Substitutions in a helical minibinder against ADP-ribose pyrophosphatase

A tyrosine on a target helix marked this site on ADP-ribose pyrophosphatase from Bacillales, lying among nonpolar side chains with charged residues around them. An 88-residue minibinder was modelled against it. All structures were computed, and every statement about binding rests on prediction, not measurement.

Target sequence: MKHLVKVLVLHNNEIVVIEQFRRSLNRRTIELPGGNLNPGEDVVSAAKRELREETGLVCGTLIGLGEYLNTNGTIKVNFFFTKDILEEREQQLDEDEDILVQRHSVAEAFQYVHTGKWEDVRLAMSLYIARSKRLL

Starting binder: NKYASEIKAFFRIVTEFAEKVEEEEEEDEEEREESLELLKKMFKLLMDLEDEVEEEPDGDDDDRAKDIDKIEKKIEILMKLIQEFLNQ

Computed backbone of the complex, before any changes:
């Protein structure tokens, strides 16, 4: 089973996303920061670690947006929101990673999802759930 | 993948539904909560579809036919959820 975390960040009134090349899709994508848990790692620690590694952002409090388990039980994703950014550091990417950080206003983020410029389902879901919870 | 265009079309429909739910000034809190739960179901089905389409079928014809049948059933469920929204 794959166990992933994804983090929706509001920092300086901007949504923070990552752009990367996905070989399985043969194109660049716009997605939430996140990734797989390490062995023995809890979801909160994984979320903070992945956010720090991919964006350089060191966060404090995380708010849960939900847990998704797919129908056949092979993929679990824990979604988080944070606006509690304590520090901004340099990225810690592996040699084969090409991750670019992008920042967009909340209004731009929803416009991009609405018009199809952003196509990642997990990103869209996180935006709408966070807005319905009045976190955005 | 042959379902990729359909998944993109459904993604667009679900996001349009999400925008309409937020634009409607529903004073009935129960109806607003029902619309949100429907939206969550649509997103969960869409994530399931992406996951199942991205998995490659294993080596025999029976497994491939079952994988295709699962995808098509989820598309039918998603279409029914969209229709329920239109009837609200």
């Amino acid at each position: 089973m794959k166990h992933l975390v994804k983090v929706l960040v509001l920092h300086n009134n901007e949504i923070v996303v990552i752009e990367q090349f996905r070989r399985s899709l043969n194109r660049r994508t716009i997605e939430l920061p996140g990734g797989n848990l390490n062995p023995g790692e809890d979801v909160v620690s994984a979320a903070k670690r992945e956010l720090r590694e991919e964006t350089g952002l060191v966060c404090g409090t995380l708010i849960g947006l939900g847990e998704y388990l797919n129908t056949n039980g092979t993929i679990k994703v824990n979604f988080f929101f944070t606006k509690d950014i304590l520090e901004e550091r340099e990225q810690q990417l592996d040699e084969d990673e090409d991750i670019l950080v992008q920042r967009h206003s909340v209004a731009e983020a929803f416009q991009y999802v609405h018009t199809g410029k952003w196509e990642d389902v997990r990103l869209a879901m996180s935006l709408y759930i966070a807005r319905s919870k009045r976190l955005l | 993948n042959k379902y990729a265009s359909e998944i993109k079309a459904f993604f667009r429909i679900v996001t349009e539904f999400a925008e309409k739910v937020e634009e409607e000034e529903e004073e009935d809190e129960e109806e607003r909560e029902e619309s949100l739960e429907l939206l969550k179901k649509m997103f969960k089905l869409l994530m399931d579809l992406e996951d199942e389409v991205e998995e490659e079928p294993d080596g025999d014809d029976d497994d491939r036919a079952k994988d295709i049948d699962k995808i098509e059933k989820k598309i039918e469920i998603l279409m029914k959820l969209i229709q329920e929204f239109l009837n609200q």

In the starting design, the binder's first helix laid Thr15, Ala18 and Glu19 against that tyrosine, Tyr128. Its second helix added Phe43 and ran on toward the target's Tyr68, Thr71 and Arg122. Each trial was built on and compared with the best design so far, called the reference.

Trial 1 combined E16M, L39Y and F43L, and scored below the starting design. Binder Phe43 had rested on the target's Ala124, Met125 and Tyr128, while Glu16 only grazed target His114 and Leu39 had no lasting partner. The variant could not be placed reliably. Losing the aromatic ring was a plausible cause, though not an isolated one.

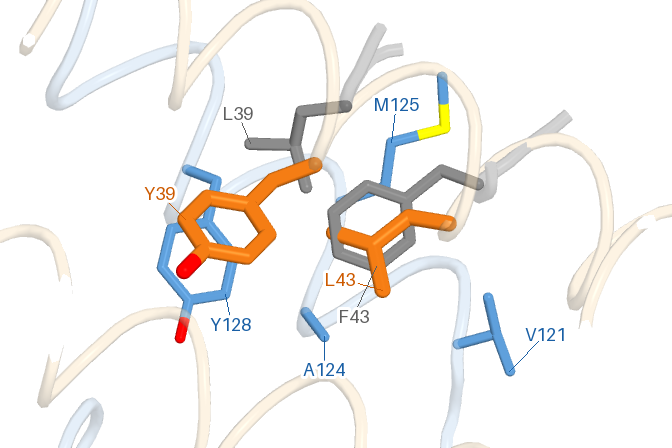
F43L and L39Y, with old side chains in gray, new ones in orange, and target Val121, Ala124, Met125 and Tyr128 in blue. Dashes in these pictures mark polar contacts in a single prediction; the text counts only contacts that most of the models share.

In trial 2, L45V left computed binding about level. Neither side chain at this second-helix position made a stable contact with the target, and the reference was kept.

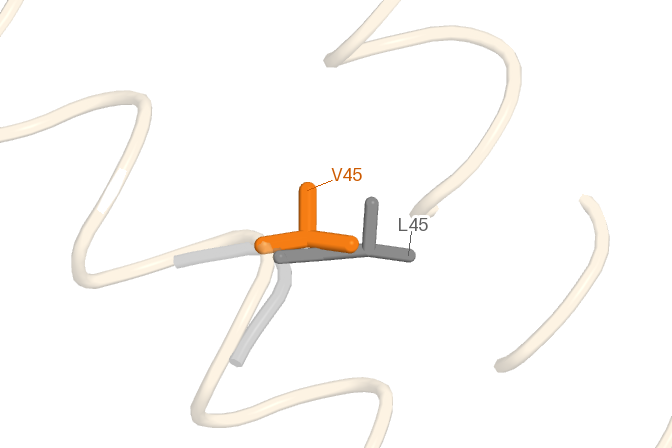
L45V, with no target residue near enough to be drawn.

Trial 3, K44V, was predicted to be advantageous and became the reference. Both side chains lay against target Tyr68 from the second helix, so a compact, uncharged group may have suited that ring better than a flexible lysine. The gain came even though binder Asp48 lost its hydrogen bonding to Tyr68 and binder Met47 drew away from target Val121.

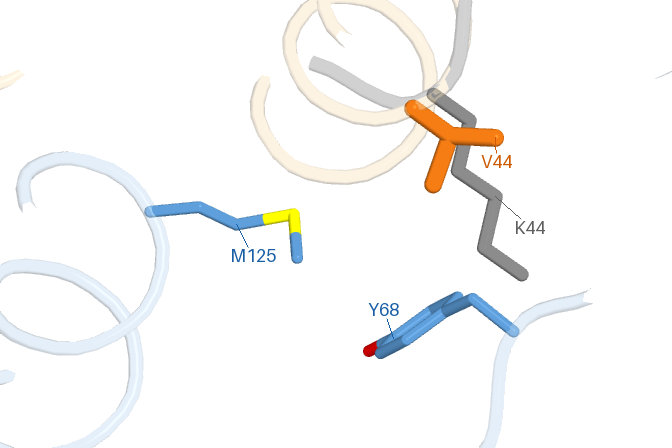
K44V beside target Tyr68 and Met125.

With R12S, T15S and E52Q in trial 4, computed binding went down. Binder Arg12 had hydrogen-bonded to the backbone of target Thr115, a link serine did not keep. Binder Ser15 made a backbone hydrogen bond with target Tyr128 but gave up threonine's packing against that ring and Val113. Gln52 lost a faint touch on target Asn72. The shorter first-helix side chains probably covered the target less well, but the effects were not separated.

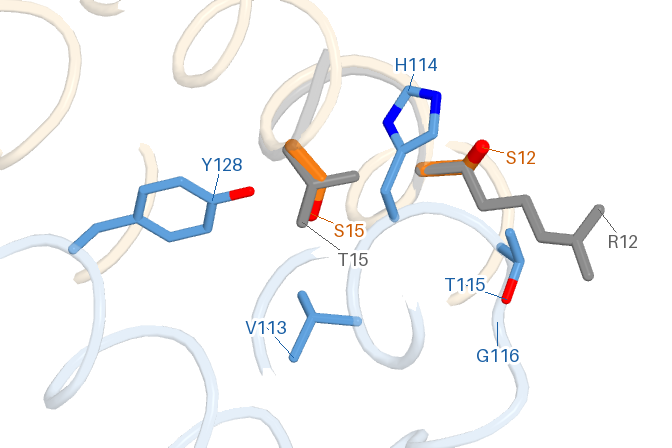
T15S and R12S near target Val113, His114, Thr115 and Tyr128.

Trial 5 introduced E16V, F43L and D51E, and scored far below the reference. Besides shrinking Phe43, it replaced binder Glu16, which had leaned on target His114, and binder Asp51, which had touched target Ile75 and formed a salt bridge with Arg122. No dependable model of the complex emerged to show which change mattered.

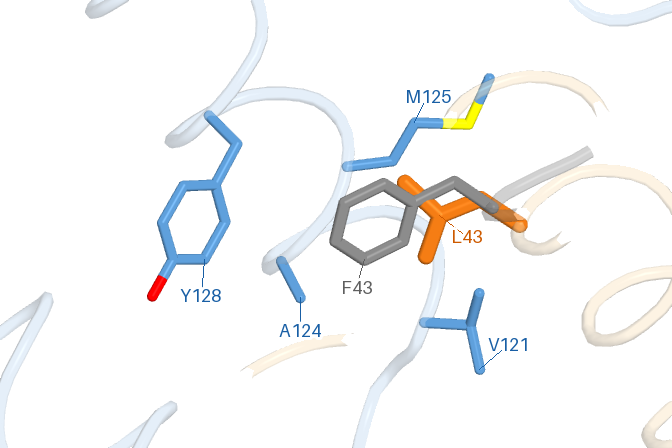
F43L facing target Val121, Ala124, Met125 and Tyr128.

Computed binding went up with L36M in trial 6, and the substitution was carried forward. Methionine sat against target Ser132 from the second helix, just as leucine had. Its unbranched chain may have fitted more easily, although the contacts showed no clear difference.

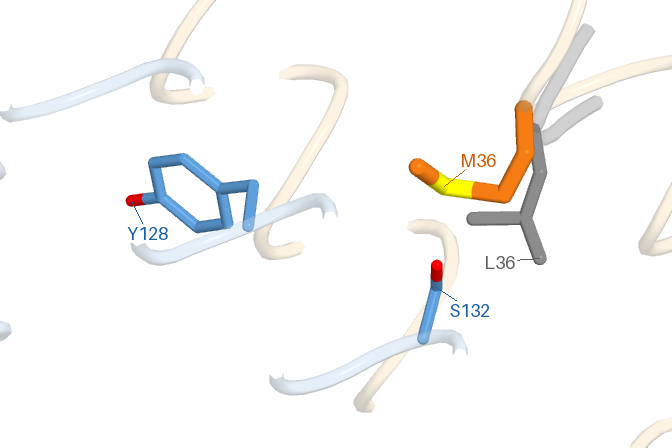
L36M next to target Tyr128 and Ser132.

Trial 7, M47D, was predicted to be tolerated, scoring about level with the reference. Binder Met47 had nestled among target Tyr68, Arg122 and Met125. Aspartate hydrogen-bonded to Tyr68, touched Val121 and formed a salt bridge with Arg122, while binder Asp51 lost its own bridge to that arginine. One ion pair apparently replaced another, and the substitution was not retained.

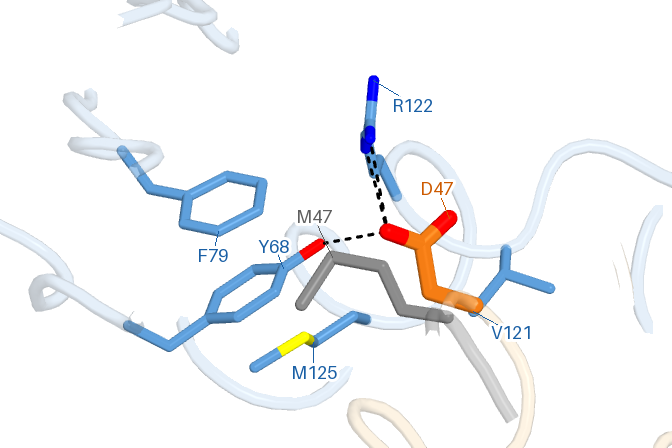
M47D among target Tyr68, Val121, Arg122 and Met125.

E16S, F43Y and M47V, together in trial 8, were predicted to be severely damaging. The binder had no trustworthy position on the target. Tyrosine may have pushed a hydroxyl into the nonpolar patch around target Ala124 and Met125, and valine may have lacked methionine's reach, but neither was tested alone.

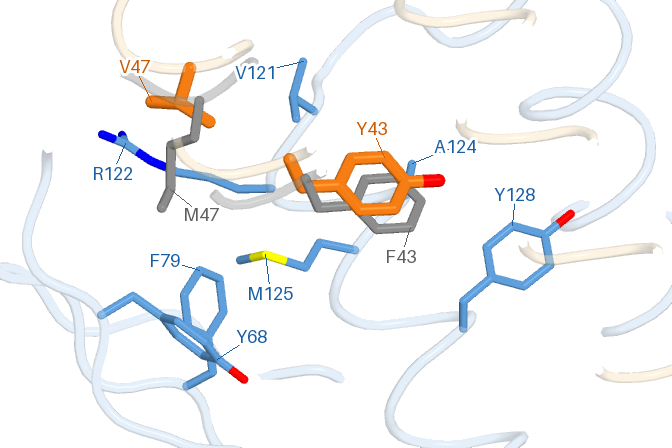
M47V and F43Y with target Tyr68, Arg122, Ala124, Met125 and Tyr128.

Trial 9 paired F11V with D48L, and computed binding fell sharply. Binder Phe11 had covered target Glu119, Val121 and Ala124, and binder Asp48 had hydrogen-bonded to the side chain and backbone of target Thr71. The new arrangement was too uncertain to read. Valine offers much less surface than phenylalanine, and a leucine side chain cannot accept hydrogen bonds, so either could have been responsible.

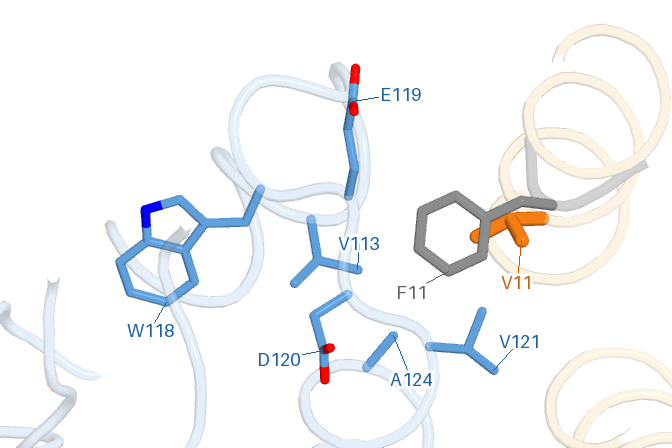
F11V near target Val113, Glu119, Val121 and Ala124.

In trial 10, E50S scored about the same as the reference and was set aside. Binder Glu50 had been close to the like charge of target Asp120, whereas serine merely brushed target Val121. Since removing the charge brought no gain, that repulsion probably cost little.

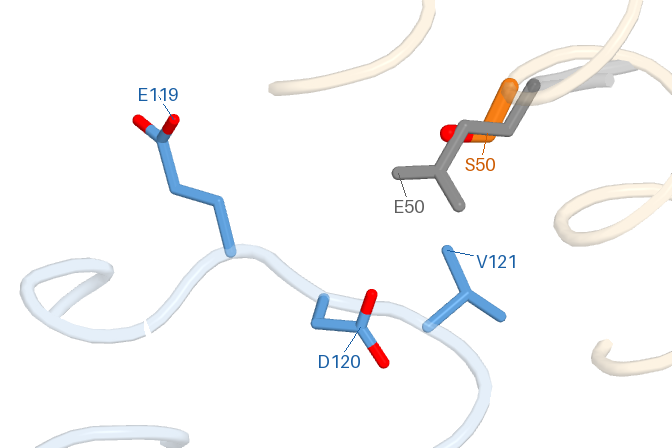
E50S beside target Glu119, Asp120 and Val121.

Trial 11, comprising A18F, F43V and D48T, scored far below the reference. It enlarged one binder residue touching target Tyr128, shrank another, and removed the carboxylate bonded to target Thr71. With no reliable placement of the variant, crowding and lost contacts both remained possible explanations.

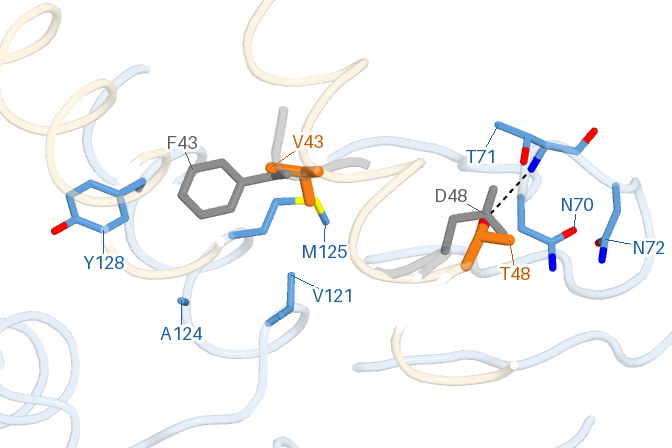
D48T and F43V with target Asn70, Thr71, Ala124, Met125 and Tyr128.

A18Q alone, in trial 12, was predicted to be strongly damaging. The methyl group of binder Ala18 had sat directly against target Tyr128, and with glutamine the complex could no longer be modelled with confidence. The likely reason was too little room between the first helix and the ring, which would also fit the result with phenylalanine in trial 11.

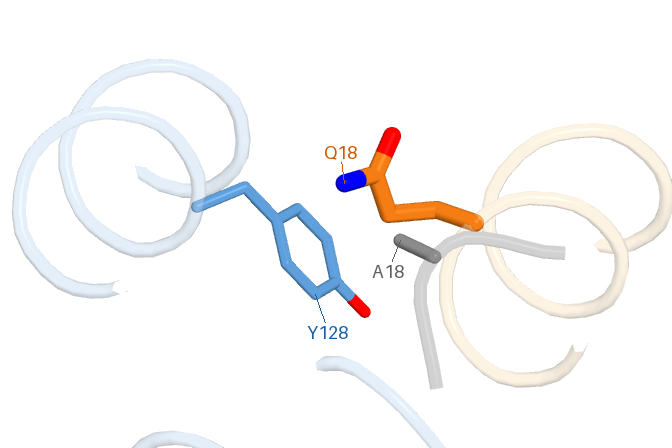
A18Q opposite target Tyr128.

Trial 13 made the substitution E50W, and computed binding went down. Tryptophan removed the like charge near target Asp120 but only skimmed the target's Arg27 and Val121. As serine had been tolerated here, the cost probably came from a bulky, poorly buried ring and not from losing glutamate.

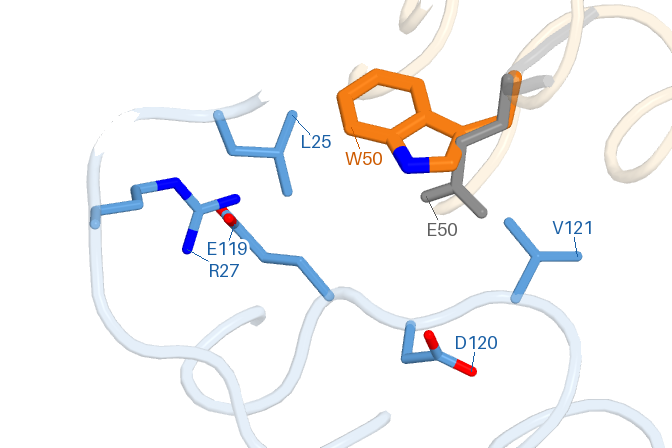
E50W near target Leu25, Arg27, Asp120 and Val121.

E23D and L45V, in trial 14, scored above the reference, and both were kept. Neither position engaged the target steadily before or after, although binder Met36 now reached target Tyr128. L45V had made no clear difference on the starting design, so E23D or the combination may have helped indirectly. The contacts did not settle this.

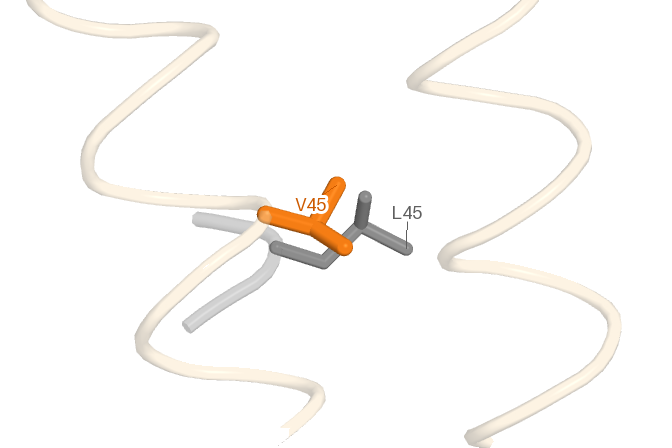
L45V, with no target residue within drawing distance.

Computed binding stayed about level with K8Y in trial 15. Binder Lys8 had formed a salt bridge with target Glu119. Tyrosine stayed against that residue and hydrogen-bonded to the backbone of target Gly116, seemingly an even exchange. The reference kept its lysine.

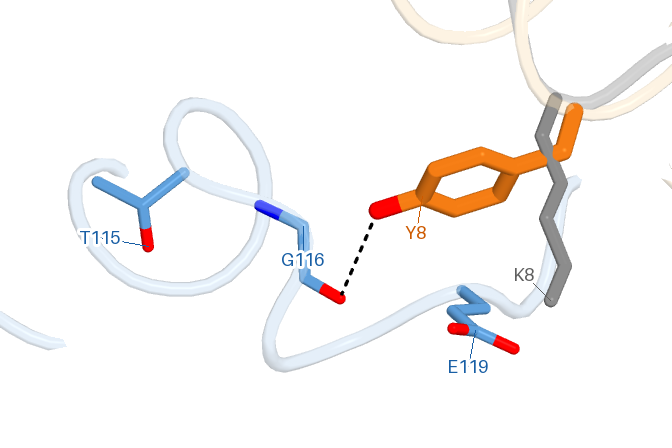
K8Y alongside target Thr115, Gly116 and Glu119.

Trial 16 brought together K2I, M47Q and K74Y, which were predicted to be advantageous and were adopted. Binder position 2, in a loop, stayed clear of the interface. Gln47 kept methionine's contacts with target Val121 and Arg122 but not Met125, which binder Lys40 now touched. On the third helix, Tyr74 settled against target Thr71, which lysine had hardly reached. A polar amide beside the arginine and a broad ring on the loop could each have helped, but neither was isolated.

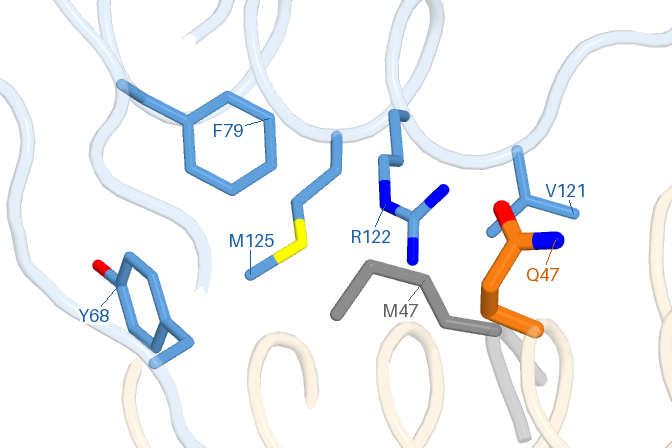
M47Q among target Tyr68, Val121, Arg122 and Met125.

The design from trial 16 was the best overall. It carried K2I, E23D, L36M, K44V, L45V, M47Q and K74Y, scored far above the start, and had a confidently predicted interface.

Final binder: NIYASEIKAFFRIVTEFAEKVEDEEEEDEEEREESMELLKKMFVVLQDLEDEVEEEPDGDDDDRAKDIDKIEKYIEILMKLIQEFLNQ

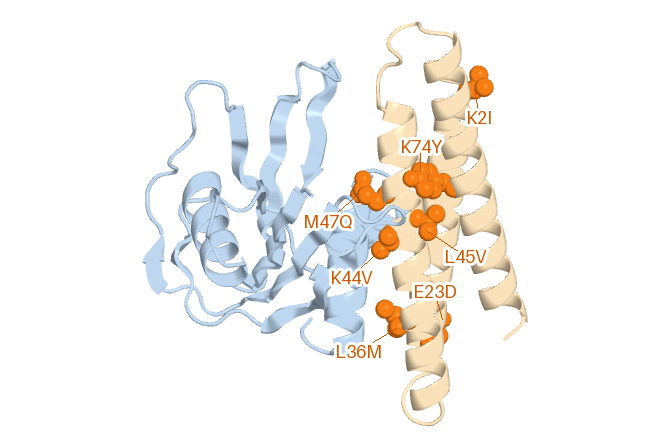
The whole final complex, with the target in pale blue, the binder in pale orange, and side chains that differ from the start as orange spheres.

For this target, the predictions favored a binder that fitted closely around the Tyr128 helix. That meant a very small residue at binder position 18, threonine at 15, and phenylalanines at 11 and 43 over target Val121 and Ala124, with binder Asp48 hydrogen-bonding to target Thr71 farther along. Of these, only Ala18 was tested alone, so support for the others came from contacts and combined substitutions.

The predictions also favored valine at binder position 44 against target Tyr68, methionine at 36 against target Ser132 and, less certainly, tyrosine at 74 against target Thr71. Binder position 47 accepted a polar or acidic side chain near target Arg122, and positions 8 and 50 allowed some variation. They argued against a larger residue at 18, a bulky ring at 50, and combinations that replaced the binder's Phe11, Phe43 or Asp48.